# A nanobody against a bacterial calcineurin-like phosphoesterase

The starting design is a nanobody that meets its target, a bacterial calcineurin-like phosphoesterase domain-containing protein, mainly through CDR3, with support from CDR1 and CDR2.

Target sequence: MRYAIISDIHSNLEALTAVLARIAELKVDAVLCLGDIVGYNASPNECIDIVRREGIACILGNHDTRAAGLKVPTDFNAAAMRAIQWTREQLTEESRQFLRGLPAEQTMYGFFIFHGKIHDTDHYILSKEDVKEGFALLAKIKGSPTPGFFGHTHLRTAYSLSGKAFAIEGAKELHLEKKKRYLINPGSVGQPRDRDPRAAFLVYDREKEVVFFHRTEYDIQACQEKIIRAGLPSRLAERLVAGW

Starting nanobody: EVQLVESGGGLVQPGGSLRLSCAASGFPLGYYVMAWFRQAPGKEREGVSGIFSILGDTYYADSVKGRFTISSDNAKNTVYLQMNSLRPEDTAVYYCARDGGDWPYGLYLEDYNYWGKGTLVTVSS

Folding the sequences together gives this model.
Amino acid sequence: MRYAIISDIHSNLEALTAVLARIAELKVDAVLCLGDIVGYNASPNECIDIVRREGIACILGNHDTRAAGLKVPTDFNAAAMRAIQWTREQLTEESRQFLRGLPAEQTMYGFFIFHGKIHDTDHYILSKEDVKEGFALLAKIKGSPTPGFFGHTHLRTAYSLSGKAFAIEGAKELHLEKKKRYLINPGSVGQPRDRDPRAAFLVYDREKEVVFFHRTEYDIQACQEKIIRAGLPSRLAERLVAGW
Amino acid sequence: EVQLVESGGGLVQPGGSLRLSCAASGFPLGYYVMAWFRQAPGKEREGVSGIFSILGDTYYADSVKGRFTISSDNAKNTVYLQMNSLRPEDTAVYYCARDGGDWPYGLYLEDYNYWGKGTLVTVSS
């Protein structure tokens, strides 16, 4: 069984479409999304419709909860706030109900999916302390699944744990070891933050115990034009070419 | 409680140097974009430089590139602005700022939620 893992689509239709076309070439058995289907960019309903139509299993991200009215959007910067308010106005009732029905986290196929931190969709995994806590929380999940796949930071990252010591795994083709535990972030489809503007995703081959990290070019200019046409802050468009 | 306290301002001659410090408390420095802004008399507050230390990213306004250097010391929870080759047009109150945790692109005033009281820099003969 081969799984494509995507995350942080953020209403970027052009990136989502390009990633799904690439995934179709890779012959996967399922596609999973780690949340943040919406926010920032200007194609929220279109991205939701694709996720629904393609049968992509999703969990909630922090932007999805705010767009769907499950949580009040506090502590967003001004650009993100304008984008989420605009998104709330654009969502059809069907799209809103879809987001409201998503789980926050889930065990699937012997691995675990969550957005930010286990039991806290808003918290980043960034510091050494975050990583240690992430592994401790993952160990408490029934069945002790591995990997834990997460998003939210928009950074392609992978951590391995052996005993009490963790390591950062940089390989594009990561071979998982039986005695290790893993926390893995595919990066962002719609808003990469690692200075590479290409849409990020991964494929997990569970039989071979290998994770393949991928980058796919997409029509950034078309996405930028939609942001500007929607009257959203221009810096949300500008950052796409920078990978920020 | 988030607090930002600037220091290091003063009077300096053109061509001189100053180092500003921003002591941060109430939050871990590396999770946020930290920035310096300045406001000259009669002008609007403008972005000078920014740093996102956990990713190693820095930014500079065109007017200060090559003359100013932003840095951080996460152990001291402090951001620095080294200002070299100072000019009279650098005269301003310099403010330290922190974003709301959503990592803004660029140096847009409205994307920064927390501010220090500022430190005055005067560049004059």

Numbering runs sequentially along each chain rather than following an antibody scheme. Every structure and binding outcome here is computed, not measured.

Binder Trp103 lies against target Tyr124, Leu126, Thr153 and Arg193, while binder Asp57, Asp102, Glu110 and Asp111 pair with target arginines. Each step mutates the template, the best nanobody so far.

## CDR3 and the target's loops

Step 1. What happens with Gly100 to Lys, Gly101 to Leu and Tyr105 to Ser? Gly100 grazes target Asp75, Gly101's backbone hydrogen-bonds to target Tyr124, and Tyr105 rests on target Glu238, Arg239, Ala242 and Trp244.

Result: A large predicted loss, and the template stays. No reliable pose emerges. Crowding at the glycines or removal of the ring could each be responsible.

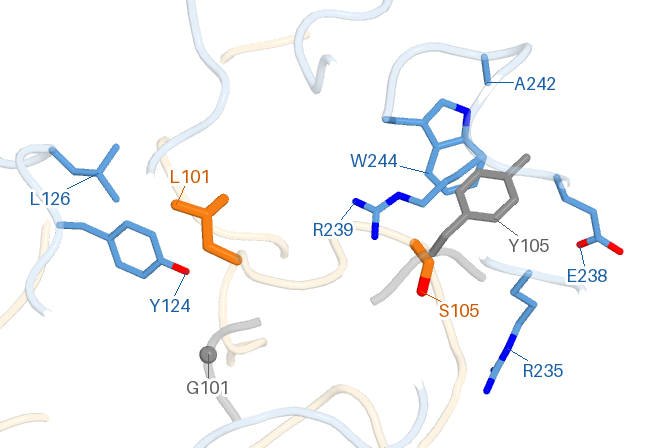
Tyr105 to Ser and Gly101 to Leu near target Tyr124, Arg239 and Trp244, with old side chains gray, new ones orange and target residues blue. Here and below, any dashes link polar atoms that lie close in one sampled model; the text goes by what most predictions agree on, which may be fewer bonds.

Step 2. What about Gly101 to Ser with Tyr108 to Phe? Gly101 bonds to target Tyr124, and Tyr108 leans on target Arg235 and hydrogen-bonds to Glu238.

Result: The prediction is essentially unchanged, so neither is kept. Ser101 preserves the backbone bond and Phe108 the packing. The lost hydroxyl bond seems dispensable, though new contacts elsewhere may compensate.

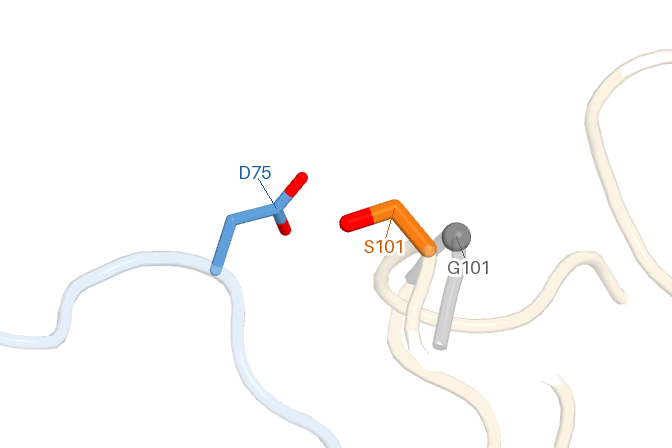
Gly101 to Ser, with target Asp75.

Step 3. How do Asp102 to Gly and Glu110 to Asp fare? Asp102 hydrogen-bonds to target Tyr40 and Asn77 and pairs with Arg193. Glu110 touches target Ala78 and forms salt bridges with Arg82 and Arg235.

Result: The pair is predicted to boost binding and enters the template. Gly102 bonds to target Arg193 through its backbone, and Asp110 keeps the Arg235 bridge. Binder Gly101 trades target Tyr124 for Asn77. Dropping a side chain may let the loop reseat, but neither mutation is tested alone.

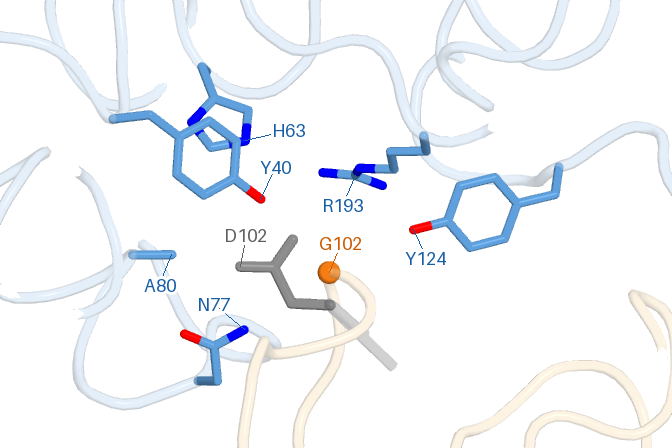
Asp102 to Gly, with target Tyr40, Asn77 and Arg193.

Step 4. What follows from Gly101 to Arg, Pro104 to Gly and Leu109 to Pro? Gly101's backbone bonds to target Asn77, Pro104 brushes target Asn77, Arg239 and Trp244, and Leu109 has no lasting contact.

Result: The modelled interaction gets stronger, and all three carry forward. Arg101 lies along target Asp75 and Phe76, makes backbone bonds with Asp75 and Asn77, and reaches the backbone of Asp122. Gly104 and Pro109 touch little or nothing. Arginine's reach plausibly helps, although a reshaped loop could matter as much.

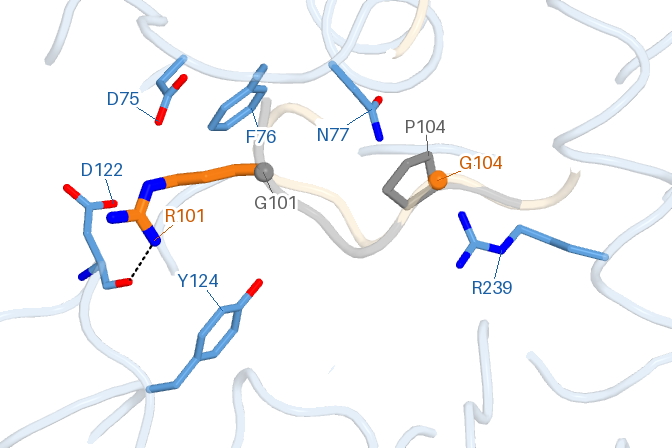
Gly101 to Arg and Pro104 to Gly, with target Asp75, Phe76, Asn77 and Asp122.

## The target's helices and nearby loops

Step 5. Do Tyr105 to Phe and Tyr112 to Phe make a difference? Tyr105 covers target Glu238, Arg239, Ala242 and Trp244, while Tyr112 has no persistent contact.

Result: The variant comes out level in the prediction and is set aside. Phe105 covers the same patch and Phe112 remains uninvolved, suggesting neither hydroxyl is needed.

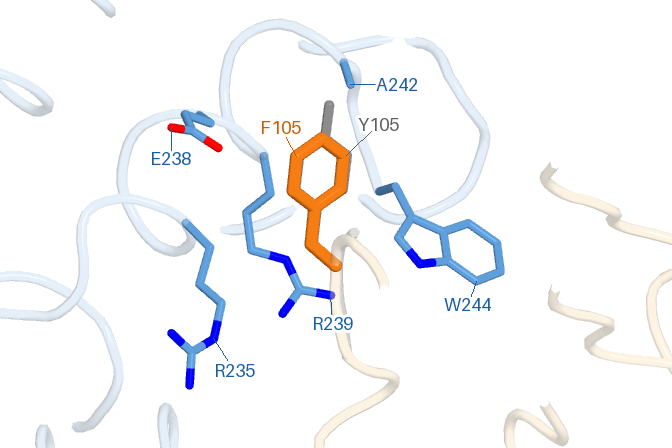
Tyr105 to Phe, with target Glu238, Arg239, Ala242 and Trp244.

Step 6. And Tyr32 to His, in CDR1, with Gly104 to Val? Tyr32 skims target Asp75, and Gly104 skims target Asn77 and Trp244.

Result: Predicted binding holds steady, as does the template. His32 makes no regular contact. Val104 presses on target Asn77, but binder Asp99 loses its bond there, so the changes may cancel.

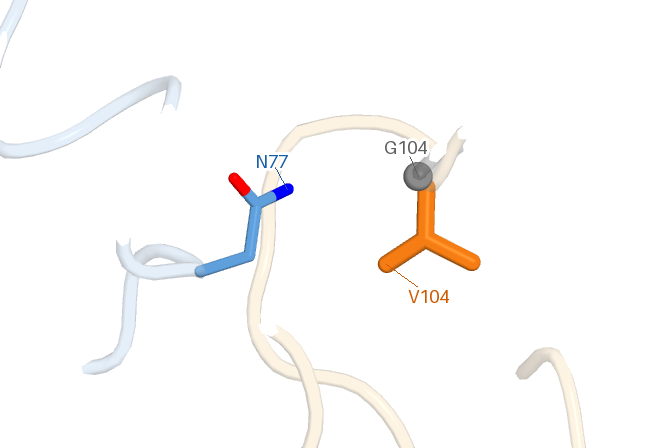
Gly104 to Val, with target Asn77.

Step 7. What do Tyr105 to Gly and Asp110 to Glu do? Tyr105 sits on the target patch around Arg239 and Trp244, while Asp110 now only brushes target Ala78 and Arg235.

Result: The variant falls far behind in the prediction and is dropped. Glu110 forms a salt bridge with target Arg235, but Gly105 scarcely reaches Trp244. Uncovering the patch is the likelier cause.

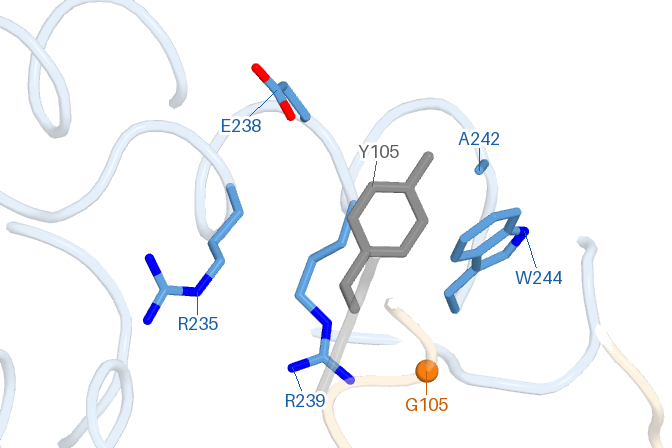
Tyr105 to Gly, with target Glu238, Arg239, Ala242 and Trp244.

Step 8. How about Tyr59 to Asp with Asp111 to Lys? Tyr59, in CDR2, grazes target Arg195 and Trp244. Asp111 pairs with target Arg235, touches Asn77 and hydrogen-bonds to the backbone of Ala78 and Ala79.

Result: These are predicted to diminish binding sharply and are discarded. No dependable pose is found. Lysine probably suits neither the positive arginine nor the backbone NH groups of a helix's start, though Asp59 may contribute.

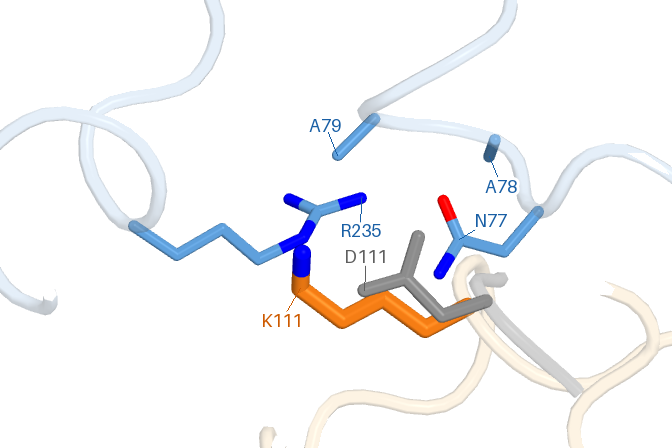
Asp111 to Lys, laid onto the earlier design's pose, with target Asn77, Ala78, Ala79 and Arg235.

Step 9. What if Tyr105 to Gly accompanies Asn113 to Ser? Tyr105 lies on the target's Arg239 and Trp244 patch, and Asn113 hydrogen-bonds to target Asp75.

Result: The modelled interaction gets much weaker, leaving the template in place. Gly105 exposes the patch and Ser113 loses contact. Sharing Gly105 with step 7 strengthens the case that the ring matters.

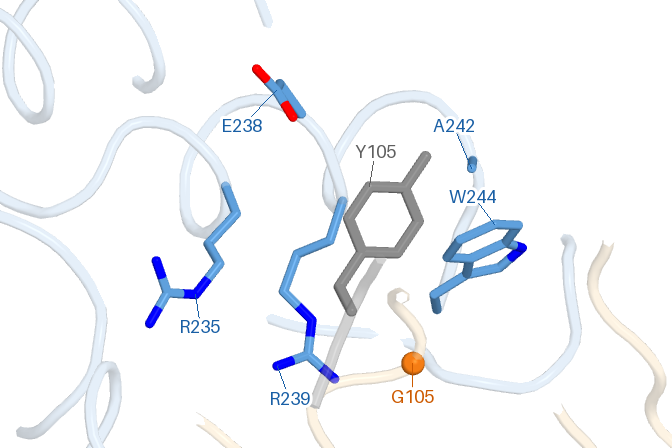
Tyr105 to Gly, with target Arg235, Glu238, Arg239, Ala242 and Trp244.

## Around target Asp75 and Asn77

Step 10. Where do Arg101 to Lys and Gly102 to Asp lead? Arg101 contacts target Asp75, Phe76, Asn77 and Asp122, and Gly102's backbone bonds to target Tyr40, Arg193 and Arg239.

Result: There is no clear predicted change, and neither is adopted. Lys101 retains target Asp75, while Asp102 bonds to target Tyr40 and Asn77 and nestles against Phe76 and Ala80. Glycine therefore looks optional here, which cautions against crediting it alone for step 3.

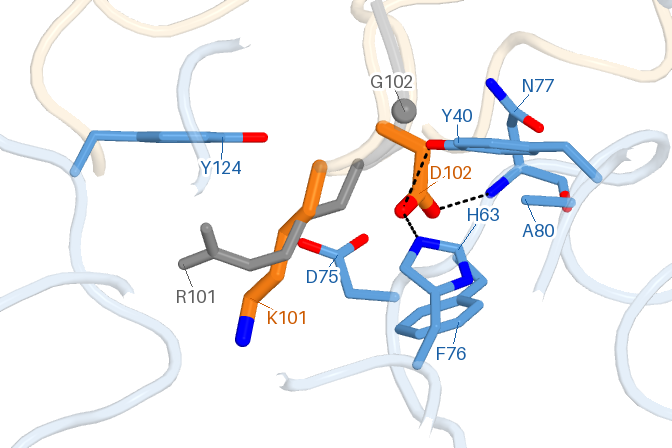
Gly102 to Asp and Arg101 to Lys, with target Tyr40, Asp75, Phe76 and Asn77.

Step 11. What comes of Phe52 to Leu, Asp99 to Gln and Tyr105 to Phe? Phe52, in CDR2, touches target Trp244, Asp99 hydrogen-bonds to target Asn77, and Tyr105 covers its usual patch.

Result: The prediction is roughly a tie, so the template stands. Leu52 loses its contact, apparently a minor one, while Gln99 keeps the bond and Phe105 the packing.

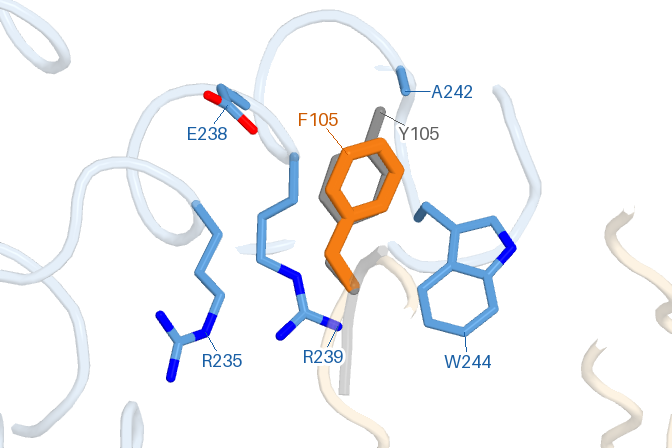
Tyr105 to Phe, with target Arg239, Ala242 and Trp244.

Step 12. What about Arg98 to Lys with Asp99 to Gln? Arg98 forms a salt bridge with target Asp75, and Asp99 bonds to target Asn77.

Result: A large predicted loss keeps both out. Lys98 disengages, and Gln99 touches target Asn77 without bonding. Since Gln99 is tolerated in step 11, suspicion falls on lysine, which keeps the charge but lacks arginine's reach and broad bonding group.

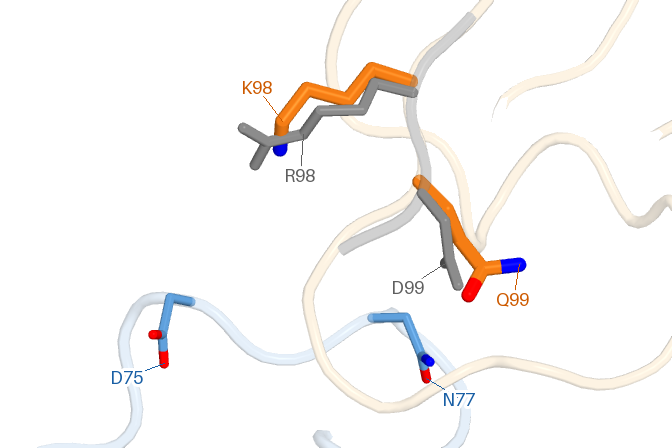
Asp99 to Gln and Arg98 to Lys, with target Asp75 and Asn77.

## CDR2 and the middle of CDR3

Step 13. How do Asp57 to Val, Gly102 to Thr and Trp103 to Tyr fare? Asp57 pairs with target Arg195 and bonds to Trp244. Gly102 bonds to target Tyr40, Arg193 and Arg239. Trp103 fits among target Tyr124, Leu126, Thr153, Leu155, Arg193 and Trp244.

Result: The variant comes out far behind in the prediction and is not kept. It has no trustworthy pose. The lost charge, branched threonine and smaller ring are all plausible causes.

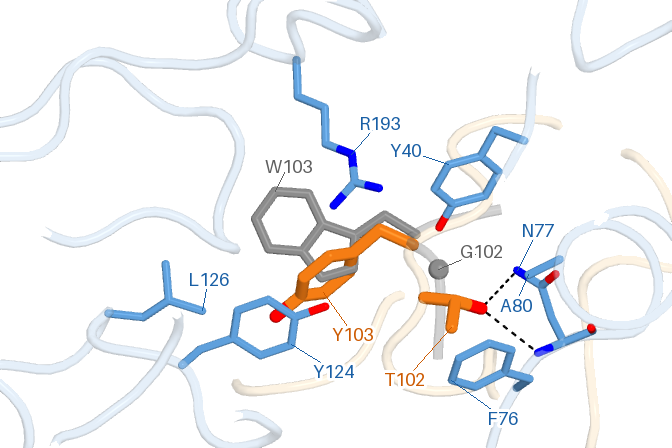
Trp103 to Tyr and Gly102 to Thr, with target Tyr40, Tyr124, Leu126 and Arg193.

Step 14. What happens with Tyr59 to Leu and Gly100 to Asn? Tyr59 lightly touches target Arg195 and Trp244, as Gly100 does target Asp75, Phe76 and Asn77.

Result: Predicted binding drops steeply, and the template is retained. Leu59 makes no stable contact. Asn100 gains bonds to the backbone of target Phe76 and Asn77, while binder Tyr31, Phe52 and Ile54 lose contacts. The nanobody may shift, but the contacts do not settle why.

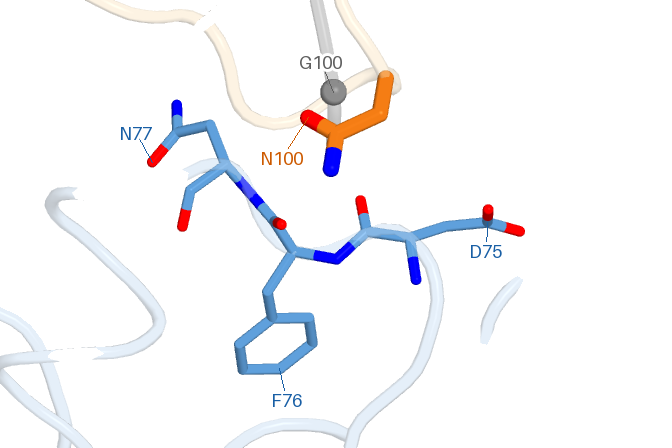
Gly100 to Asn, with target Asp75, Phe76 and Asn77.

## The whole interface

The best design comes from step 4 and carries Gly101 to Arg, Asp102 to Gly, Pro104 to Gly, Leu109 to Pro and Glu110 to Asp. It shows a large predicted gain over the start, with a confidently modelled interface.

Final nanobody: EVQLVESGGGLVQPGGSLRLSCAASGFPLGYYVMAWFRQAPGKEREGVSGIFSILGDTYYADSVKGRFTISSDNAKNTVYLQMNSLRPEDTAVYYCARDGRGWGYGLYPDDYNYWGKGTLVTVSS

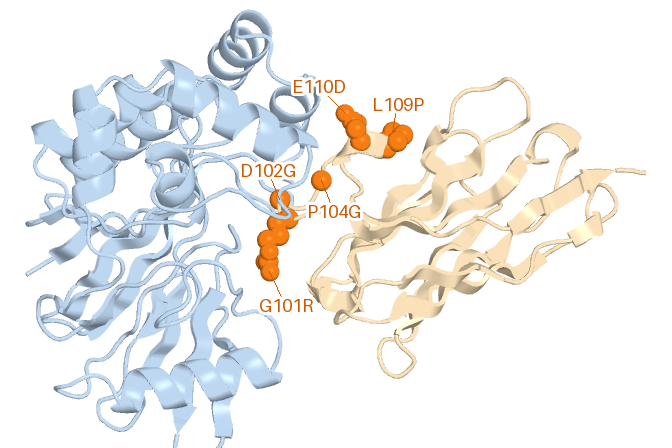
The final complex, with the target pale blue, the binder pale orange and side chains that differ from the start as orange spheres.

What does this target want? The predictions most clearly favor an aromatic ring, Tyr or Phe, at binder position 105, over target Arg239 and Trp244. They also favor Arg98 facing target Asp75, and a long basic side chain at 101 beside a Gly or Asp at 102. On evidence from combined mutations, they favor keeping Trp103 in its largely hydrophobic pocket, and Asp57 and Asp111 opposite target Arg195 and Arg235.

Binder positions 32, 52, 104, 108 and 112 appear more forgiving. The predictions argue against stripping the ring from 105 or putting lysine at 98 or 111, and, more tentatively, against enlarging Gly100 or replacing Tyr59.